Let's begin with an antibody Fv and the target it is modelled against, an FHA domain-containing protein from Phycisphaerae.

Target: MATLLIVEGPASGRSFALGYHPKVLVGRDEYCSFQVTDDQVSRRHLQIRHAESELRHYARDAGSANGVYLNDERLADAEERVLKEGDMIRIGQTVIMYHLGDSAAAESALKGLRAKGERRRGTIAMDEREG

Starting design: VH: EVKLEESGGGLVQPGGSMKLSCATSGFTKGLSAIDWVRQSPEKGLEWVAEIEVDTDNSATYYAESVKGRFTISRDDSKRRVYLQMNTLRAEDTGIYYCTGQGKKPSVFAYWGQGTLVTVSA VL: DVVMTQTPLSLPVSLGNQASISCRSSQSDVFINGNNVLHWYLQKPGQSPKLLIYKVSNRASGVPDRFSGSGSGTDFTLKISRVEAEDLGVYFCSQLDLTTTTFGSGTKLEIK

Predicted complex (target, then binder):
Amino acid sequence: MATLLIVEGPASGRSFALGYHPKVLVGRDEYCSFQVTDDQVSRRHLQIRHAESELRHYARDAGSANGVYLNDERLADAEERVLKEGDMIRIGQTVIMYHLGDSAAAESALKGLRAKGERRRGTIAMDEREG
Amino acid sequence: EVKLEESGGGLVQPGGSMKLSCATSGFTKGLSAIDWVRQSPEKGLEWVAEIEVDTDNSATYYAESVKGRFTISRDDSKRRVYLQMNTLRAEDTGIYYCTGQGKKPSVFAYWGQGTLVTVSA
Amino acid sequence: DVVMTQTPLSLPVSLGNQASISCRSSQSDVFINGNNVLHWYLQKPGQSPKLLIYKVSNRASGVPDRFSGSGSGTDFTLKISRVEAEDLGVYFCSQLDLTTTTFGSGTKLEIK
């Protein structure tokens, strides 16, 4: 039901249906559930865990070199963070939107966010780089 | 042809430190990662650490038993990967192999001859 | 926290007979699309381990076709259809669970 949509970066436009898989790995490795071809993304970069009892997804850094940023905040090494509708996850140069729907609904939600004028602020928030 | 050669093993006291080296030759384009795997009579083969080598980005991964004590690193100018081992314990004793993953991830396709680490008073 | 259990721990076999080695994973979690990153290695006496089978059933280069791998989920099997003297050694399975690789305990193949 939930979808990851790449909204910025080399693989922009690609999506991945999370479904109810217990664990999803995102990275450059071809064995990753959602492979991302971005040289600043680690082979095993981002883990998304499904907590079936809670009907929630959690994100964590899987040991990446460049970190995982959720809404411009870097996750600590052991930190898990619950994902909410419209959350933006940055890994390397790639920005991924979390959406509680299929890929078509995710693209519609993104267009809605951009139409509210959040495109300028959202680019900073989605793509904010410290320094 | 891919060659991996370990060095730096030996005898060390509990609590001590040791740095292992893995020299790589003949294969820069074919490798995606270098791993350390150790072997002991009591535990068999045990994966220890991994470092990515196919980009300038050097993600590292560690077995839970060595997190915080061991650090894997690379020096491309010397074509070497290192394993810095601190706060050594008797259970760290074993033969340490440097291994290489080719284009197929998580497959240890290349193995060195191993270097013995003995942690004993 | 995956545990890989191999059976048997020691396998004496006459030359020319079939050998079968089992590897069982404590968890059935695959991290997507059903990929089982399960491999087999052979360590001959006095040597480093060598890759034998990767991704359950694919023979590594130079591995004779008398070796075959099968299985899915948590249960995997390595078969040697006609054991030869050079097959002597210890066989290890391994599995990658996300970022952590775990090896089985090993099965020592002994020729009688």

Binder residues carry HC or LC, for heavy or light chain, and are numbered sequentially along each chain. Unprefixed residues belong to the target. Every structure and outcome here is computed rather than measured, by predicting complexes and comparing how their interfaces score.

The heavy chain faces three arginines in the target's loops. HC Glu50 forms salt bridges with Arg43 and Arg44, while HC Glu52 and HC Asp54 pair with Arg28. HC Pro105, in CDR-H3, lies against Asp29, Glu30 and Tyr31. The light chain gathers around that tyrosine and reaches the strand residues Phe16, Lys23 and Leu25.

## Candidate 1

We first try HC p.Thr55Glu + LC p.Leu96Tyr, which ranks far worse than the start. Originally, HC Thr55 grazes Arg28 and Asp39, and LC Leu96 grazes Arg44. The mutant has no reliable pose, so we can only suspect repulsion from Asp39 or crowding by the new ring.

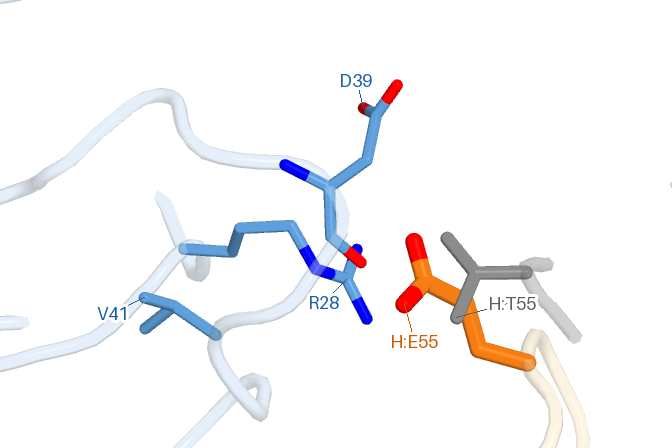
HC p.Thr55Glu near Arg28, Asp39 and Val41, with old side chains gray, new ones orange and target residues blue in all close-ups. Dashes in these pictures mark polar contacts in a single prediction; the discussion ignores those that don't recur across predictions.

## Candidate 2

HC p.Asp54Asn + LC p.Val37Leu is far inferior by the score. The first mutation removes the charge that pairs with Arg28, and the second enlarges a side chain resting on target Tyr31. Either could be costly, but the model cannot place this binder with confidence.

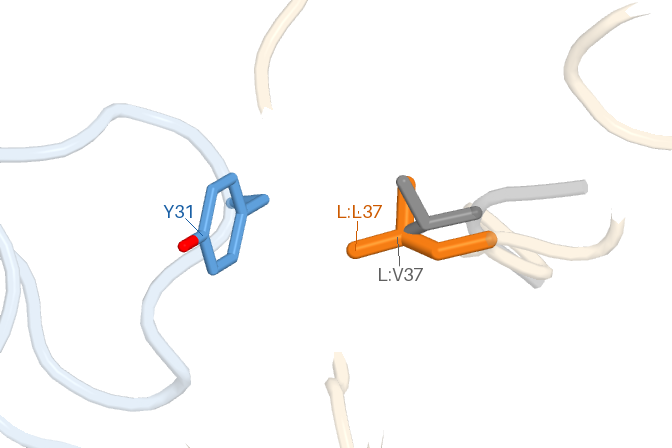
LC p.Val37Leu beside target Tyr31.

## Candidate 3

With LC p.Asp29Asn + LC p.Phe31Tyr, the design ranks better and becomes the best design so far. Neither residue at LC 29 makes a lasting contact. LC Phe31 lies against Leu25 and Tyr31, whereas its replacement only brushes the target. The gains appear elsewhere: HC Ser106 engages Glu30, and HC Ser32 meets Arg43. Perhaps the binder settles differently, though neither mutation can claim the credit alone.

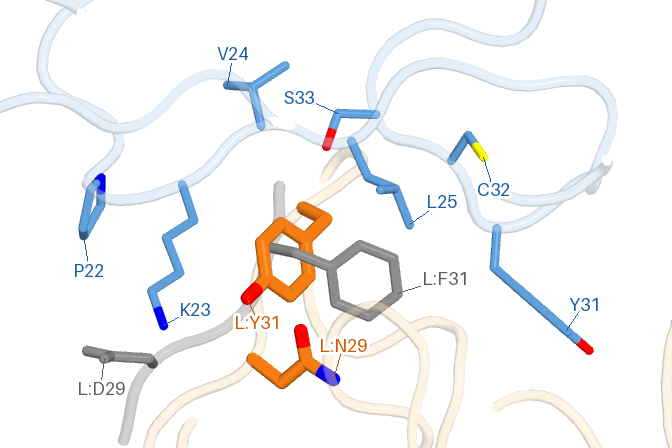
LC p.Asp29Asn + LC p.Phe31Tyr, with target residues including Lys23, Leu25, Tyr31 and Ser33.

## Candidate 4

Next, HC p.Asn57Val + LC p.Lys55Asn ranks worse. At HC 57, valine turns glancing contacts into packing against Ala65. LC Lys55, however, gives up a salt bridge to Glu30 and packing on Tyr31, leaving asparagine with a hydrogen bond to that tyrosine. The lost charge pair is a plausible cause.

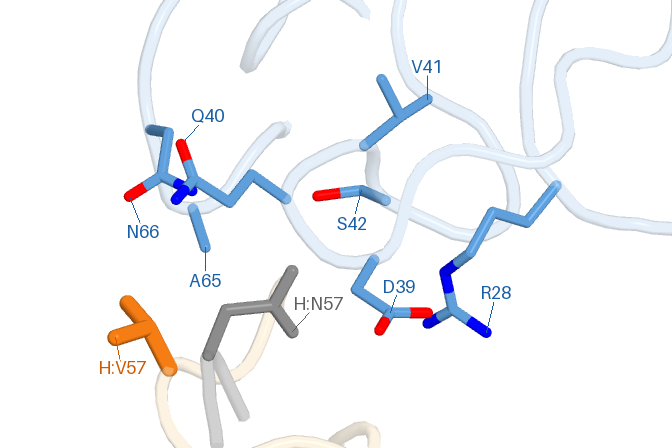
HC p.Asn57Val among target residues including Asp39, Gln40, Ala65 and Asn66.

## Candidate 5

LC p.Ile32Tyr + LC p.Leu98Phe leaves the ranking about level, and we keep neither mutation. LC 32 moves from Ser33 to Leu25 and Tyr31. LC 98 holds on to Leu25 and Gln47 but swaps Lys23 for Ala62. This edge seems to accept rings without rewarding them.

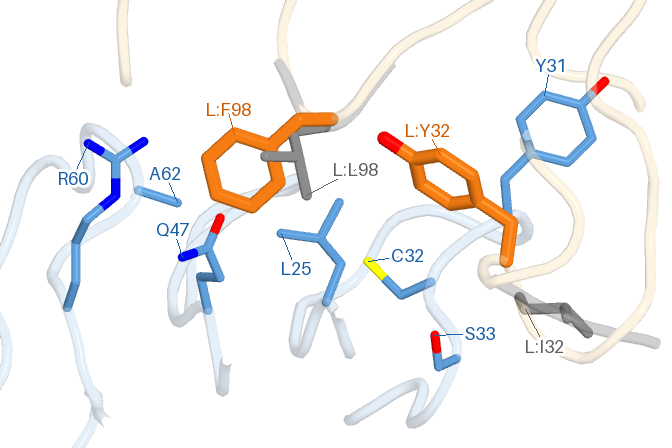
LC p.Ile32Tyr + LC p.Leu98Phe near Leu25, Tyr31, Gln47 and Ala62, with the old binder laid onto the new pose.

## Candidate 6

The pair HC p.Asn57Asp + HC p.Ser106Asp ranks far worse, and no dependable pose emerges. In the best design so far, HC Ser106 hydrogen-bonds to Asp29 and Arg43, with backbone bonds to Glu30 and Tyr31, while HC Asn57 skims Asp39. Both new carboxylates would sit near target acids, so repulsion is a reasonable guess.

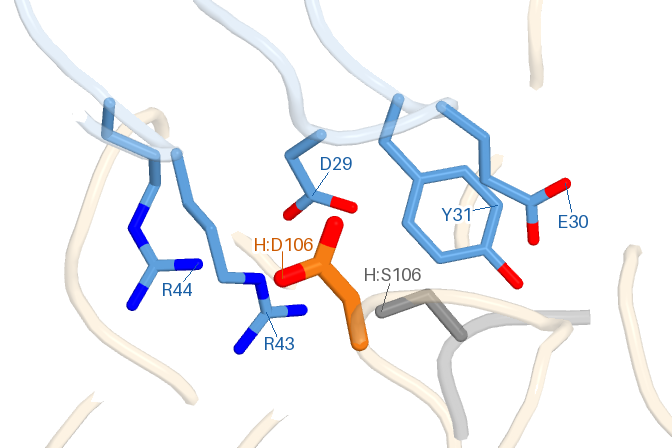
HC p.Ser106Asp near Asp29, Glu30, Tyr31 and Arg43, with the variant laid onto the earlier pose.

## Candidate 7

HC p.Thr55Val + LC p.Lys55Asn is inferior by the score. HC 55 shifts its packing from Asp39 to Arg28. LC 55 loses the Glu30 salt bridge and now holds no steady contact. Both candidates lacking this lysine fall back, which suggests its charge matters.

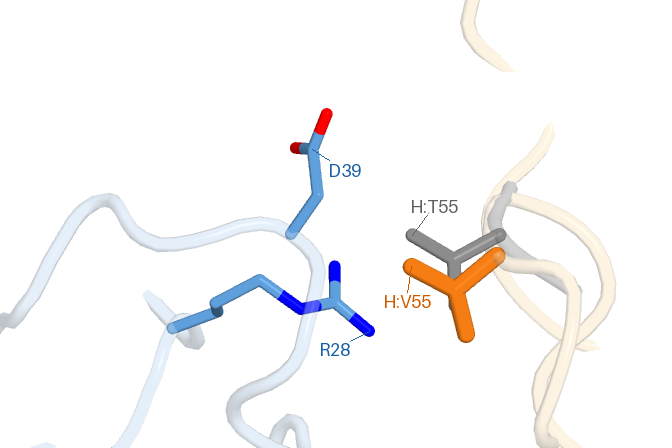
HC p.Thr55Val beside Arg28 and Asp39.

## Candidate 8

For HC p.Ser106Thr + LC p.Tyr31Asp, the ranking is worse. Aspartate at LC 31 packs against target Tyr31, which its predecessor only brushed. Threonine at HC 106 keeps a hydroxyl yet loses the serine's hydrogen bonds. Its extra methyl may fit poorly, although the two effects are not separated.

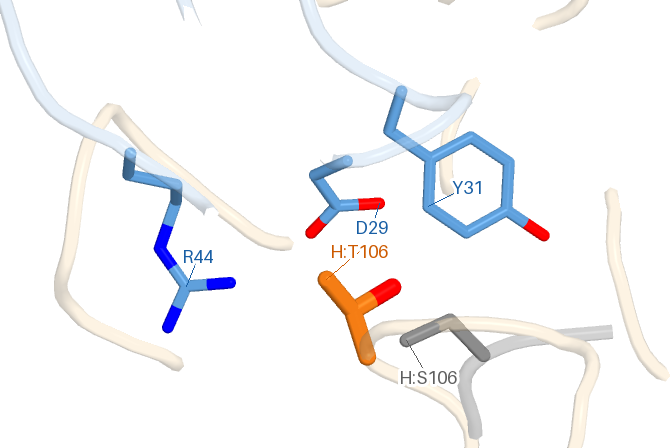
HC p.Ser106Thr near Asp29, Tyr31 and Arg44, with the old binder laid onto the new pose.

## Candidate 9

HC p.Asn57Val + LC p.Val37Ala proves superior by the score, and we carry both forward. The new HC valine again finds Ala65, and the smaller LC alanine still rests on Tyr31. Nearby, LC Asn33 and LC Asn35 gain hydrogen bonds to the backbone of Cys32 and Glu30, respectively. Trimming LC 37 may let CDR-L1 draw closer. This result also casts suspicion on the lysine mutation in candidate 4.

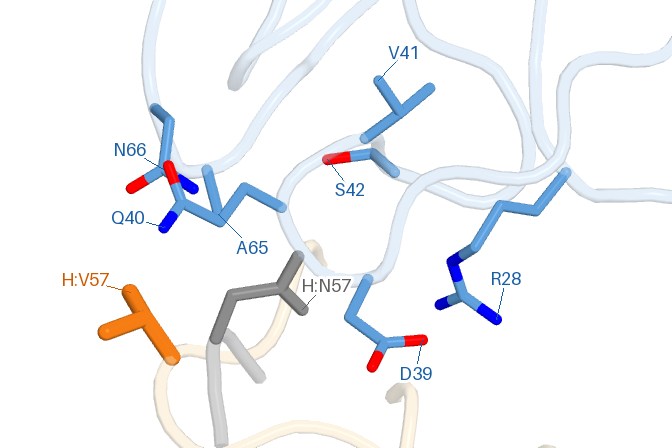
HC p.Asn57Val with target residues including Asp39, Ser42, Ala65 and Asn66.

## Candidate 10

On its own, HC p.Ser106Tyr ranks far worse. Tyrosine keeps a hydrogen bond to Asp29 and reaches Arg44, but the backbone bonds to Glu30 and Tyr31 disappear. HC Ser32 and HC Ala33 also let go of Arg43. The ring probably pushes CDR-H3 out of register, at a cost its new contacts cannot repay.

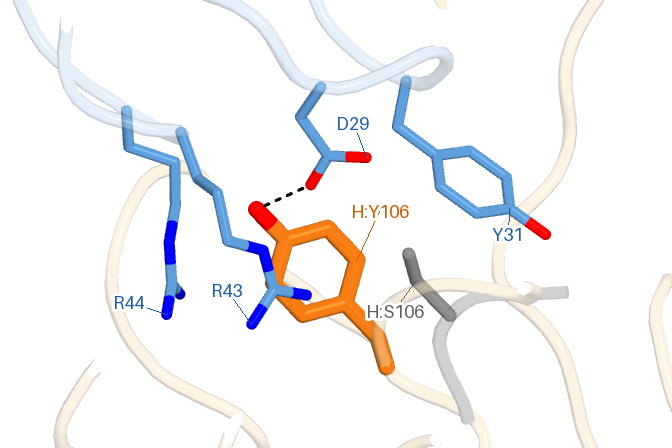
HC p.Ser106Tyr near Asp29, Tyr31, Arg43 and Arg44, with the old binder laid onto the new pose.

## Candidate 11

LC p.Asn33Glu + LC p.Leu96Phe comes out far inferior by the score. LC Asn33 bonds to the backbone of Glu30 and Cys32, while glutamate, unable to donate such bonds, finds no stable partner. At LC 96, phenylalanine adds Arg44 to the leucine's Tyr31 contact, but HC Ser106 loses bonds to Asp29 and Glu30. Either mutation could be responsible.

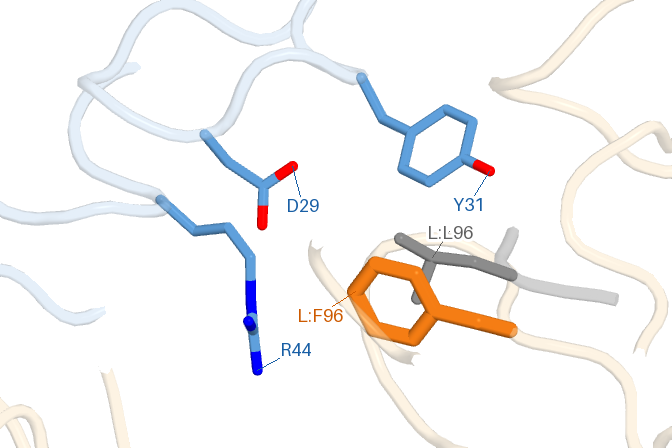
LC p.Leu96Phe beside Asp29, Tyr31 and Arg44.

## Candidate 12

The single mutation HC p.Glu50Gln ranks worse. Glutamine still reaches Arg43 and Arg44, but through hydrogen bonds instead of salt bridges. Since the side chain's size hardly changes, the charge itself appears to count.

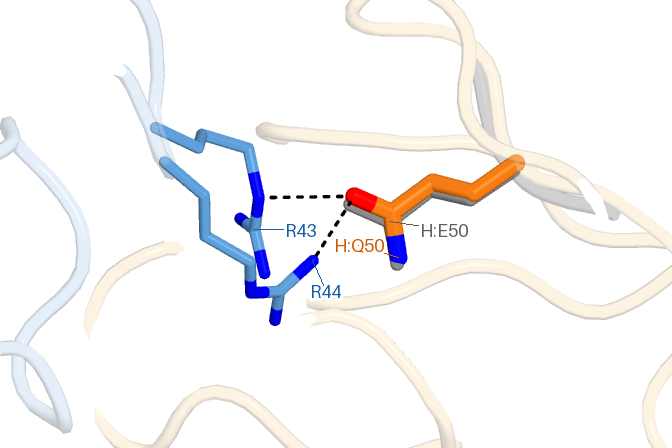
HC p.Glu50Gln facing Arg43 and Arg44.

## Candidate 13

HC p.Thr55Val returns alone and ranks better, giving a new best design so far. Threonine and valine both merely graze Arg28 and Asp39, so the contacts don't explain the gain. The result does suggest that the lysine mutation was the liability in candidate 7.

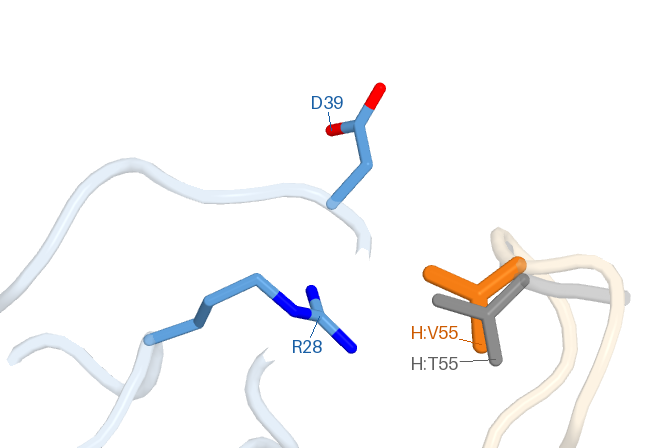
HC p.Thr55Val near Arg28 and Asp39.

## Candidate 14

With HC p.Ser58Ala + LC p.Leu96Phe, the design ranks far worse. HC 58 just touches Ala65 before and after. The phenylalanine again extends from Tyr31 to Arg44, and again the HC Ser106 bond to Asp29 and the HC Ala33 contact with Arg43 vanish. All three candidates with a ring at LC 96 fare badly, hinting at crowding, though each includes another mutation.

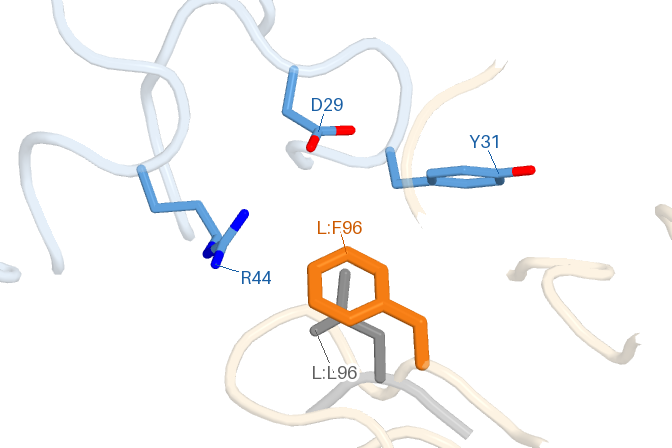
LC p.Leu96Phe among Asp29, Tyr31 and Arg44.

## Candidate 15

LC p.Tyr31His makes no real difference to the ranking, so the tyrosine stays. Histidine replaces faint contacts with packing against target Tyr31 and a hydrogen bond to its backbone. An added bond need not mean stronger predicted binding.

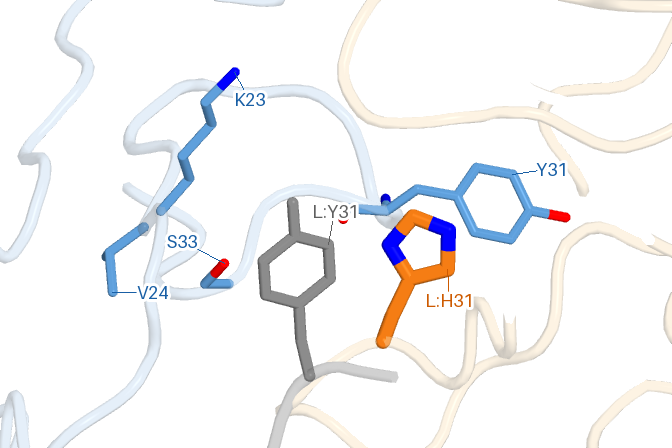
LC p.Tyr31His near target Lys23, Val24, Tyr31 and Ser33.

## Candidate 16

HC p.Glu52Tyr + LC p.Asn33Leu is far inferior by the score, with no trustworthy pose. HC Glu52 ordinarily pairs with Arg28, lies against Ser42 and Arg43, and bonds to the Arg43 backbone. Tyrosine removes its charge, while leucine cannot reproduce the LC Asn33 bond to the Glu30 backbone. Either loss might unseat the binder.

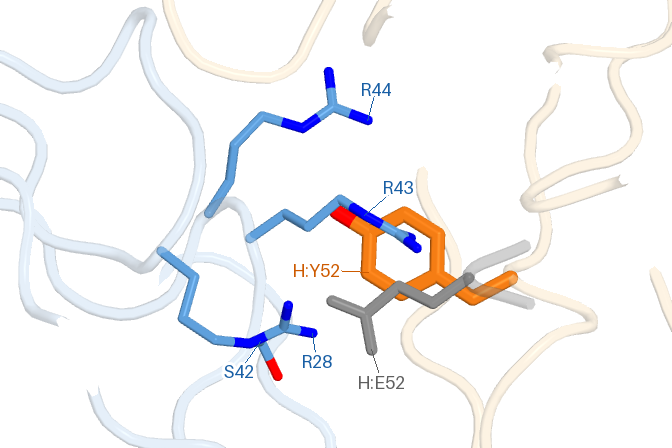
HC p.Glu52Tyr near Arg28, Ser42, Arg43 and Arg44.

## What the target wants

The best design overall is candidate 13, which ranks far better than the start and has a confidently predicted interface. It carries HC p.Thr55Val + HC p.Asn57Val + LC p.Asp29Asn + LC p.Phe31Tyr + LC p.Val37Ala.

Final design: VH: EVKLEESGGGLVQPGGSMKLSCATSGFTKGLSAIDWVRQSPEKGLEWVAEIEVDVDVSATYYAESVKGRFTISRDDSKRRVYLQMNTLRAEDTGIYYCTGQGKKPSVFAYWGQGTLVTVSA VL: DVVMTQTPLSLPVSLGNQASISCRSSQSNVYINGNNALHWYLQKPGQSPKLLIYKVSNRASGVPDRFSGSGSGTDFTLKISRVEAEDLGVYFCSQLDLTTTTFGSGTKLEIK

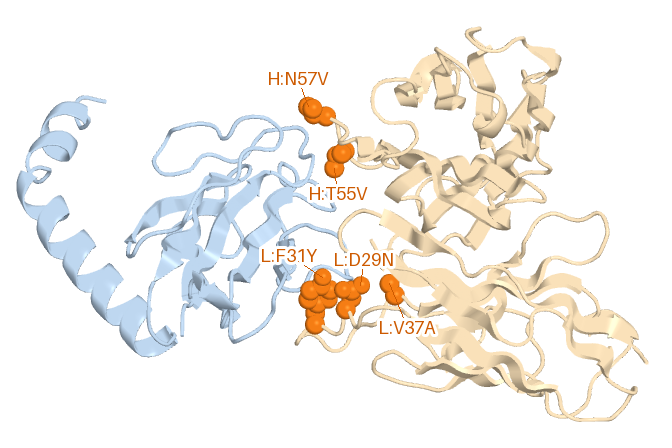
The final complex, with the target pale blue, the binder pale orange and side chains that differ from the start as orange spheres.

The predictions favor matching the charges on the target's loops. That means acids at HC 50, 52 and 54 for Arg28, Arg43 and Arg44, and lysine at LC 55 for Glu30. Only HC 50 has its charge tested in isolation.

Along Asp29 to Tyr31, they favor a close fit: serine at HC 106, asparagines at LC 33 and 35 bonding to the target backbone, and alanine at LC 37 and leucine at LC 96 against Tyr31. Valine suits HC 55 and appears to suit HC 57, beside Ala65. The light chain's edge toward Leu25 seems more tolerant.

The changes to avoid, by these predictions, are neutralizing the salt bridges, adding acids near Asp29, Glu30 or Asp39, and putting bulk at HC 106 or LC 96, where new contacts come with the loss of CDR-H3's hydrogen bonds to that loop.